# Nanobody design against glutaredoxin

Target, glutaredoxin: MPERLIKLYQAEWCSYCRRVRMKLAELGVPYITVNVPDEKPMREDLFNISGQRGIPTLVDGDVVIADDDDAIIAYLEGRFAKVPAAGSFNEICTD

Starting nanobody, numbered sequentially along the chain rather than by an antibody scheme: QVQLQESGGGLVQPGGSLRLSCAASGTDIASSNMGWYRQAPGKERELVASIFLEDFTHYAESVEGRFTISRDNVKNTLYLQMNSLKPEDTAMYYCRDFTKGSWGQGTQVTVSS

Every structure and outcome here comes from computational prediction, and none has been measured in an assay.

## CDR1 and the aromatic side chains of CDR2 and CDR3

When D28S is applied to the starting design, the first baseline, predicted binding should stay about the same. The binder's Asp28 lies in CDR1 and has no steady contact with the target, and neither does serine. Removing a charge away from the interface seems to matter little, and the change is not kept.

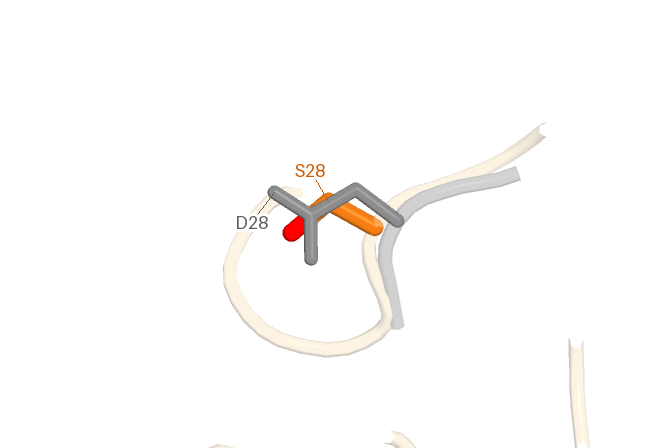
D28S, with no target residue near enough to draw, in the close-up colours of gray for the old side chain, orange for the new and blue for the target. Each close-up shows one of several predicted models, with close polar atoms joined by dashes; the text counts only contacts that most of the models share.

The S50M/F98L candidate is predicted to bind less strongly than the baseline. The binder's Ser50, in CDR2, only grazes target Ala74. Its Phe98, in CDR3, rests against target Ile65 and Ala71 and forms a backbone-to-backbone hydrogen bond with Ala66. The candidate has no reliable modelled pose, so the loss could come from added bulk at 50, the missing ring at 98, or both. Neither change is kept.

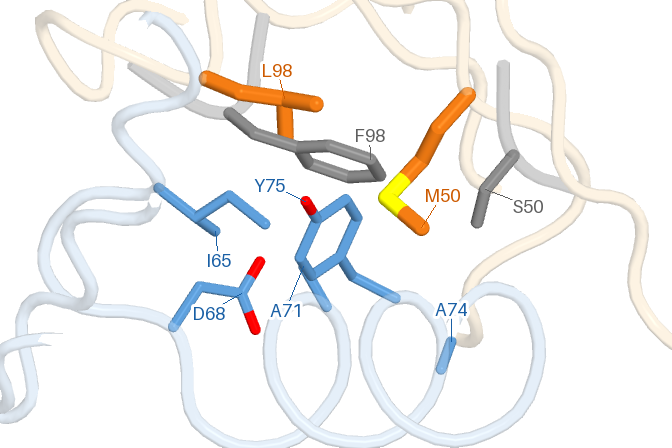
S50M/F98L beside target Ile65, Asp68, Ala71, Ala74 and Tyr75.

In the prediction, F52Y engages the target less strongly than the baseline does. The binder's Phe52, in CDR2, lies on a hydrophobic patch formed by target Ile65, Ala74 and Tyr75. Tyrosine adds only a hydroxyl, which may be hard to fit or to satisfy there, although the pose is too uncertain to confirm this. Phe52 stays.

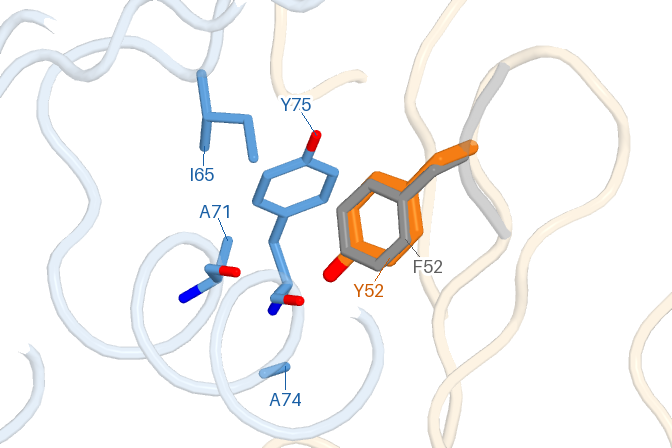
F52Y laid onto the baseline's pose, with target Ile65, Ala71, Ala74 and Tyr75.

With N33S/F98M, the binder is expected to grip the target far worse. Its Asn33, in CDR1, brushes target Val63 and Val64, and serine shortens that side chain. Methionine swaps the flat ring at 98 for a flexible chain. No dependable pose emerges, and this candidate alone cannot separate the two changes. The baseline stands.

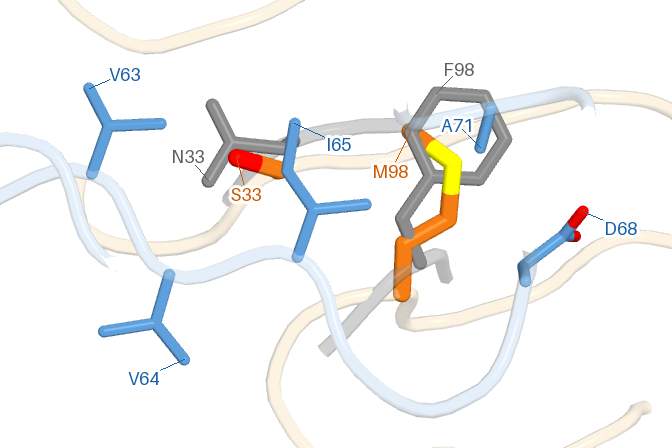
N33S/F98M near target Val63, Val64, Ile65, Asp68 and Ala71.

When N33S is applied alone, predicted binding strengthens. The binder's Ser33 just reaches target Val63 and no longer touches Val64, so no new contact explains the gain. A smaller polar group may simply be easier to accommodate beside these valines. The result also points to F98M as the likely source of the previous loss. N33S joins the baseline.

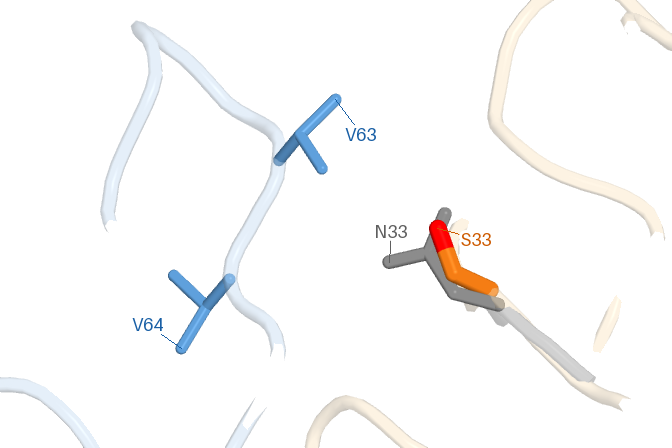
N33S next to target Val63 and Val64.

## CDR3 and CDR1 along the target strand

The G101L candidate is predicted to bind less strongly than the baseline. The binder's Gly101, in CDR3, has no steady target contact. Leucine reaches target Asp67, but the binder's Thr99 loses its hydrogen bond to the backbone of target Val64. Replacing a flexible glycine may shift the loop, trading that bond for a poorly matched contact between a hydrocarbon and an acidic residue. Gly101 stays.

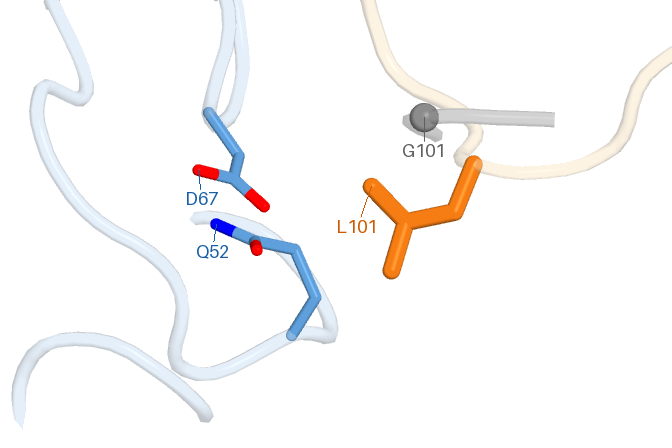
G101L with target Gln52 and Asp67.

F98Q engages the target far less strongly in the prediction. It puts a polar amide where the binder's phenylalanine covers target Ile65 and Ala71, whose side chains offer no hydrogen-bonding partner. That mismatch is a plausible cause, though the model cannot place this candidate with confidence. The change is dropped.

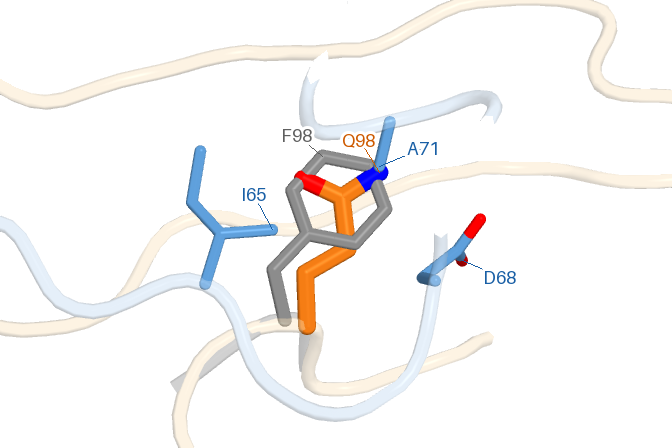
F98Q facing target Ile65, Asp68 and Ala71.

With S33E, the binder's predicted grip is far worse. Its Ser33 makes only light contact with target Val63, and glutamate brings both length and negative charge toward a hydrophobic part of an acidic surface. There is no trustworthy pose, but serine, asparagine and glutamate together suggest that this position suits a small, neutral residue. Ser33 stays.

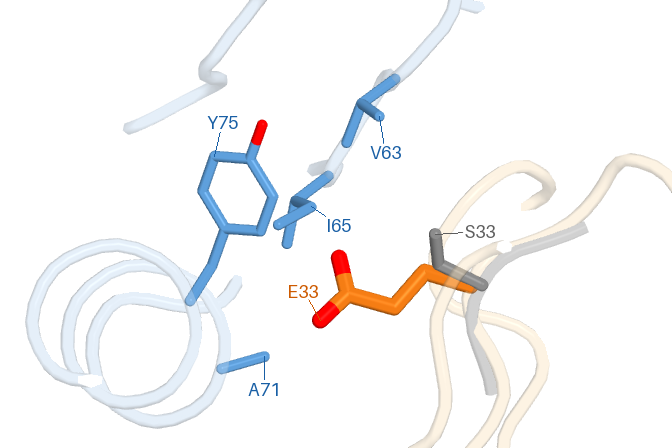
S33E laid onto the baseline's pose, with target Val63, Ile65, Ala71 and Tyr75.

When F98L is applied alone, binding should weaken. The binder's Leu98 keeps the backbone hydrogen bond to target Ala66 and the contact with Ala71, but no longer reaches Ile65. Leucine costs less than glutamine, which suggests that hydrophobicity helps. Shape probably counts too, since neither leucine nor, apparently, methionine stands in for the ring. Phe98 remains.

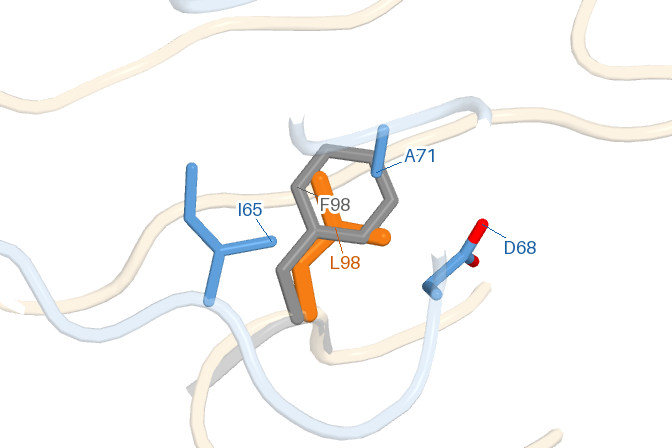
F98L beside target Ile65, Asp68 and Ala71.

## CDR2 against the target helix

The H58Y candidate is predicted to bind far less strongly than the baseline. The binder's His58, in CDR2, lies against Ala74 and Glu77 of the target helix and hydrogen-bonds to Glu77. Tyrosine keeps only the Ala74 contact. Its hydroxyl sits farther out than histidine's ring nitrogens, probably in the wrong place to meet the glutamate. The change is not kept.

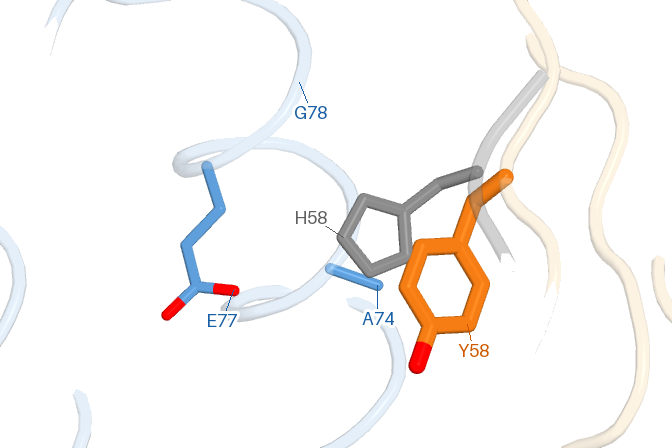
H58Y against target Ala74, Glu77 and Gly78.

In the prediction, S50N engages the target far less strongly. The binder's Ser50 makes only glancing contact with target Ala74, and the asparagine candidate has no reliable pose. Both candidates that enlarge this residue fare worse, so the light contact may reflect a tight space with little room to spare. Ser50 stays.

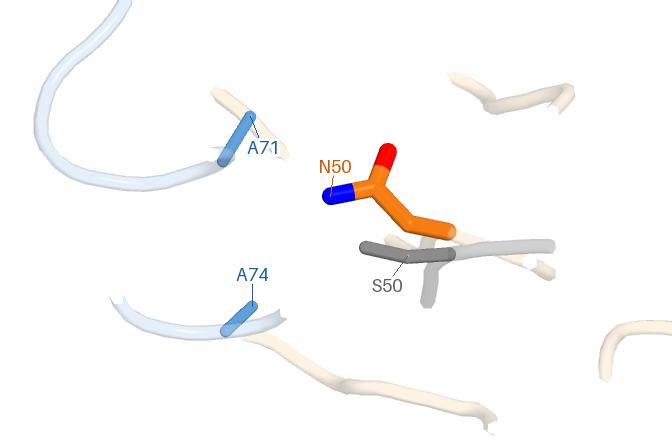
S50N near target Ala71 and Ala74.

With H58W, the binder is expected to grip the target worse, though the loss is smaller than with tyrosine. Like histidine, tryptophan has a ring NH, and the binder's Trp58 keeps both the hydrogen bond to target Glu77 and the contact with Ala74. It no longer lies closely against Glu77, however. The comparison suggests that the hydrogen bond matters and that the compact histidine ring fits best, so His58 remains.

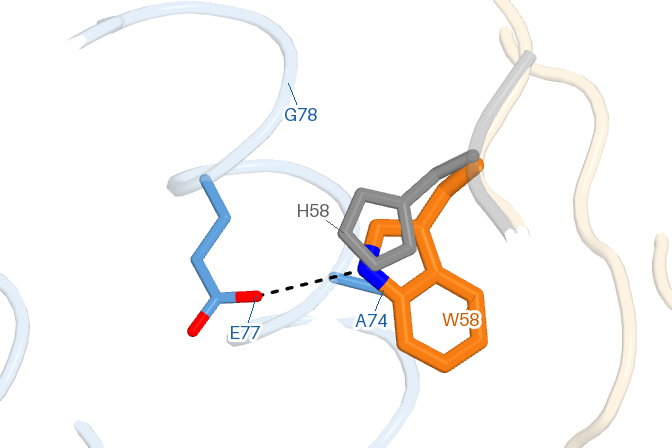
H58W against target Ala74, Glu77 and Gly78.

When F56L is applied, predicted binding strengthens. The binder's Phe56, in CDR2, sits against target Tyr75, Gly78 and Arg79, and leucine touches the same residues. The contacts therefore do not explain the gain. A smaller branched side chain may settle more easily against the helix, where glycine leaves the backbone exposed. F56L joins the baseline.

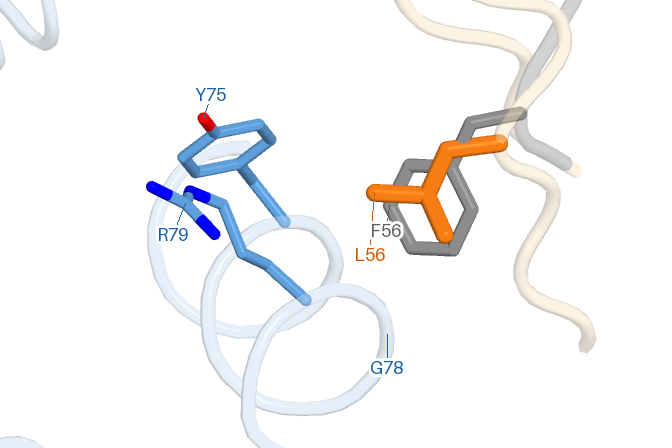
F56L against target Tyr75, Gly78 and Arg79.

## Charged and hydrophobic contacts of CDR2 and CDR3

The E54D/R96K candidate is predicted to bind more strongly than the baseline. In CDR2, the binder's Glu54 has no steady target contact, whereas the shorter Asp54 forms a salt bridge with target Arg79. In CDR3, Lys96 keeps the salt bridge that Arg96 makes with target Asp68, but loses the close packing against it. The added charge pair is a plausible reason for the gain, but neither change is tested alone. Both are carried forward.

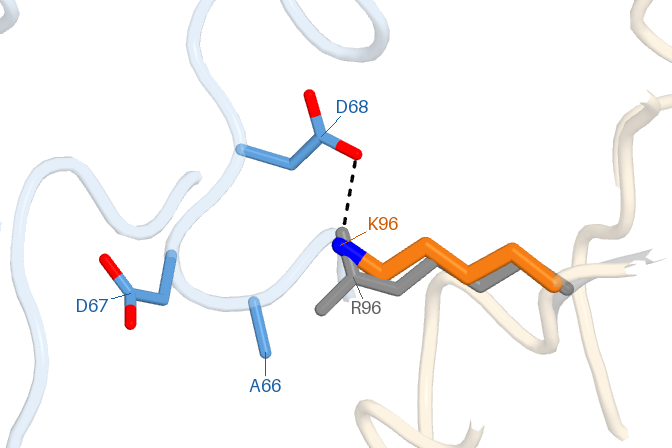
R96K with target Ala66, Asp67 and Asp68.

K96F/T99V engages the target far less strongly in the prediction. The binder's Lys96 pairs with target Asp68, and phenylalanine has no charge to offer it. Its Thr99 hydrogen-bonds to the backbone of target Val64, and valine has a similar shape but no hydroxyl. Losing either polar group could be costly, and without a dependable pose their shares are unknown. Neither change is kept.

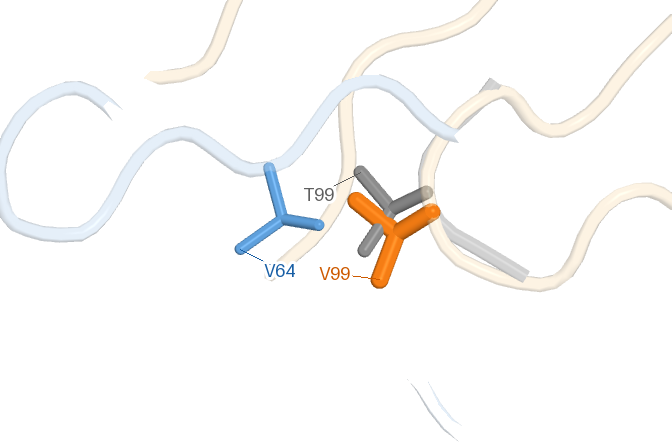
T99V laid onto the baseline's pose, beside target Val64.

With L56W, the binder's predicted grip is far worse. Its Trp56 touches target Gly78 and gains a hydrogen bond to that residue's backbone, but gives up leucine's contacts with Tyr75 and Arg79. The large ring seems unable to nestle among all three, and the new bond does not compensate. Leucine, phenylalanine and tryptophan fare progressively worse here as size increases, and Leu56 stays.

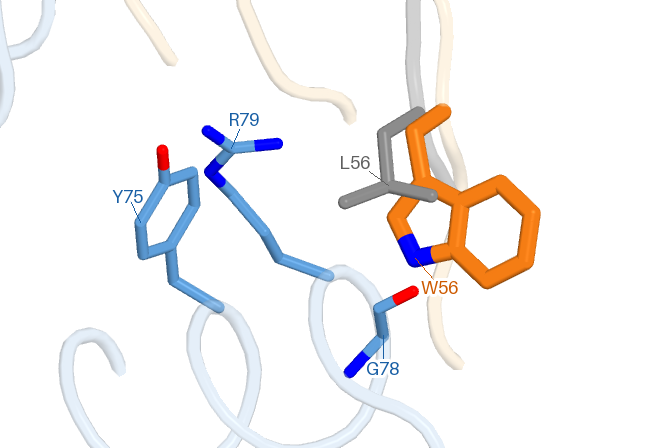
L56W beside target Tyr75, Gly78 and Arg79.

When L56Y/F98V is applied, binding should weaken sharply. Tyrosine returns a ring to the binder's position 56, opposite target Tyr75, Gly78 and Arg79. Valine shortens Phe98, which in this baseline touches target Ala71 and keeps its backbone bond to Ala66. Earlier results make both changes suspect, but the pose is uncertain and neither can be singled out. The baseline stands.

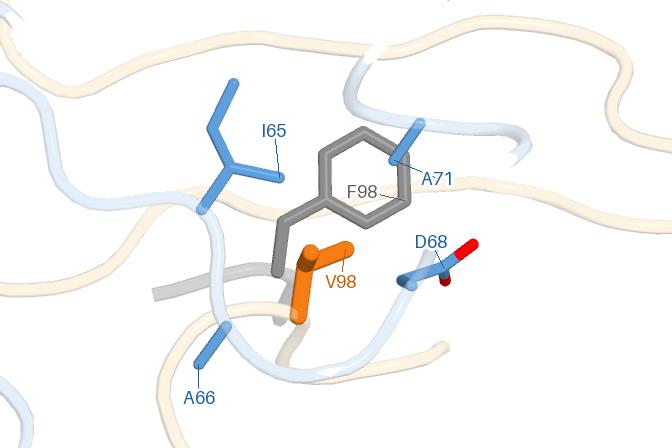
F98V with target Ile65, Ala66, Asp68 and Ala71.

## The resulting design

The best design carries N33S/E54D/F56L/R96K. It has a confidently modelled interface and is predicted to bind far more strongly than the starting nanobody.

Its sequence: QVQLQESGGGLVQPGGSLRLSCAASGTDIASSSMGWYRQAPGKERELVASIFLDDLTHYAESVEGRFTISRDNVKNTLYLQMNSLKPEDTAMYYCKDFTKGSWGQGTQVTVSS

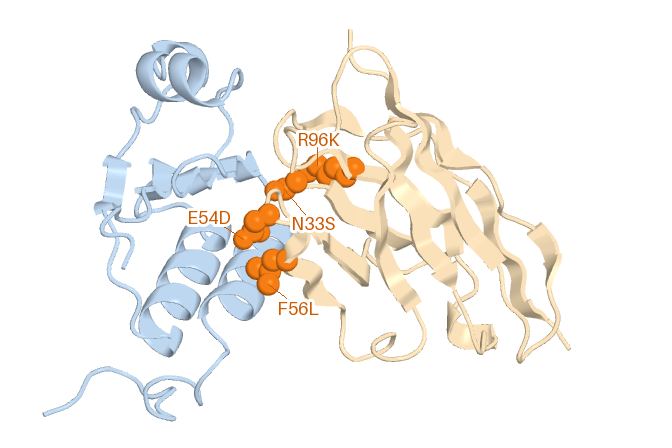
The whole final complex, with the target pale blue, the binder pale orange and the side chains that differ from the start as orange spheres.

## What glutaredoxin wants from a binder

The predictions favor a closely fitted hydrophobic centre. The binder's Phe52 covers target Ile65, Ala74 and Tyr75, while its Phe98 rests on target Ala71. Both positions do best as phenylalanine among the residues tried. Position 56 prefers leucine against target Tyr75, Gly78 and Arg79, and the lightly touching positions 33 and 50 prefer serine.

Around that centre, the favored design supplies matched polar partners. Its Lys96 pairs with target Asp68, its Asp54 pairs with target Arg79, and its His58 hydrogen-bonds to target Glu77. CDR3 holds the backbone of the target strand, with Phe98 bonding to Ala66 and Thr99 to Val64. The binder's Tyr37, Leu47 and Leu53 also contact the target, at Asp68, Asp70/Ala71 and Asp62/Val63 respectively, but are never varied.

The predictions disfavor polar groups at binder positions 52 and 98, larger side chains at 33, 50, 56 and 58, leucine in place of Gly101, and removing the polar groups at 96 and 99 together. A new contact is not enough if it displaces existing ones, and the changes that are kept all make a side chain smaller while preserving its general chemistry.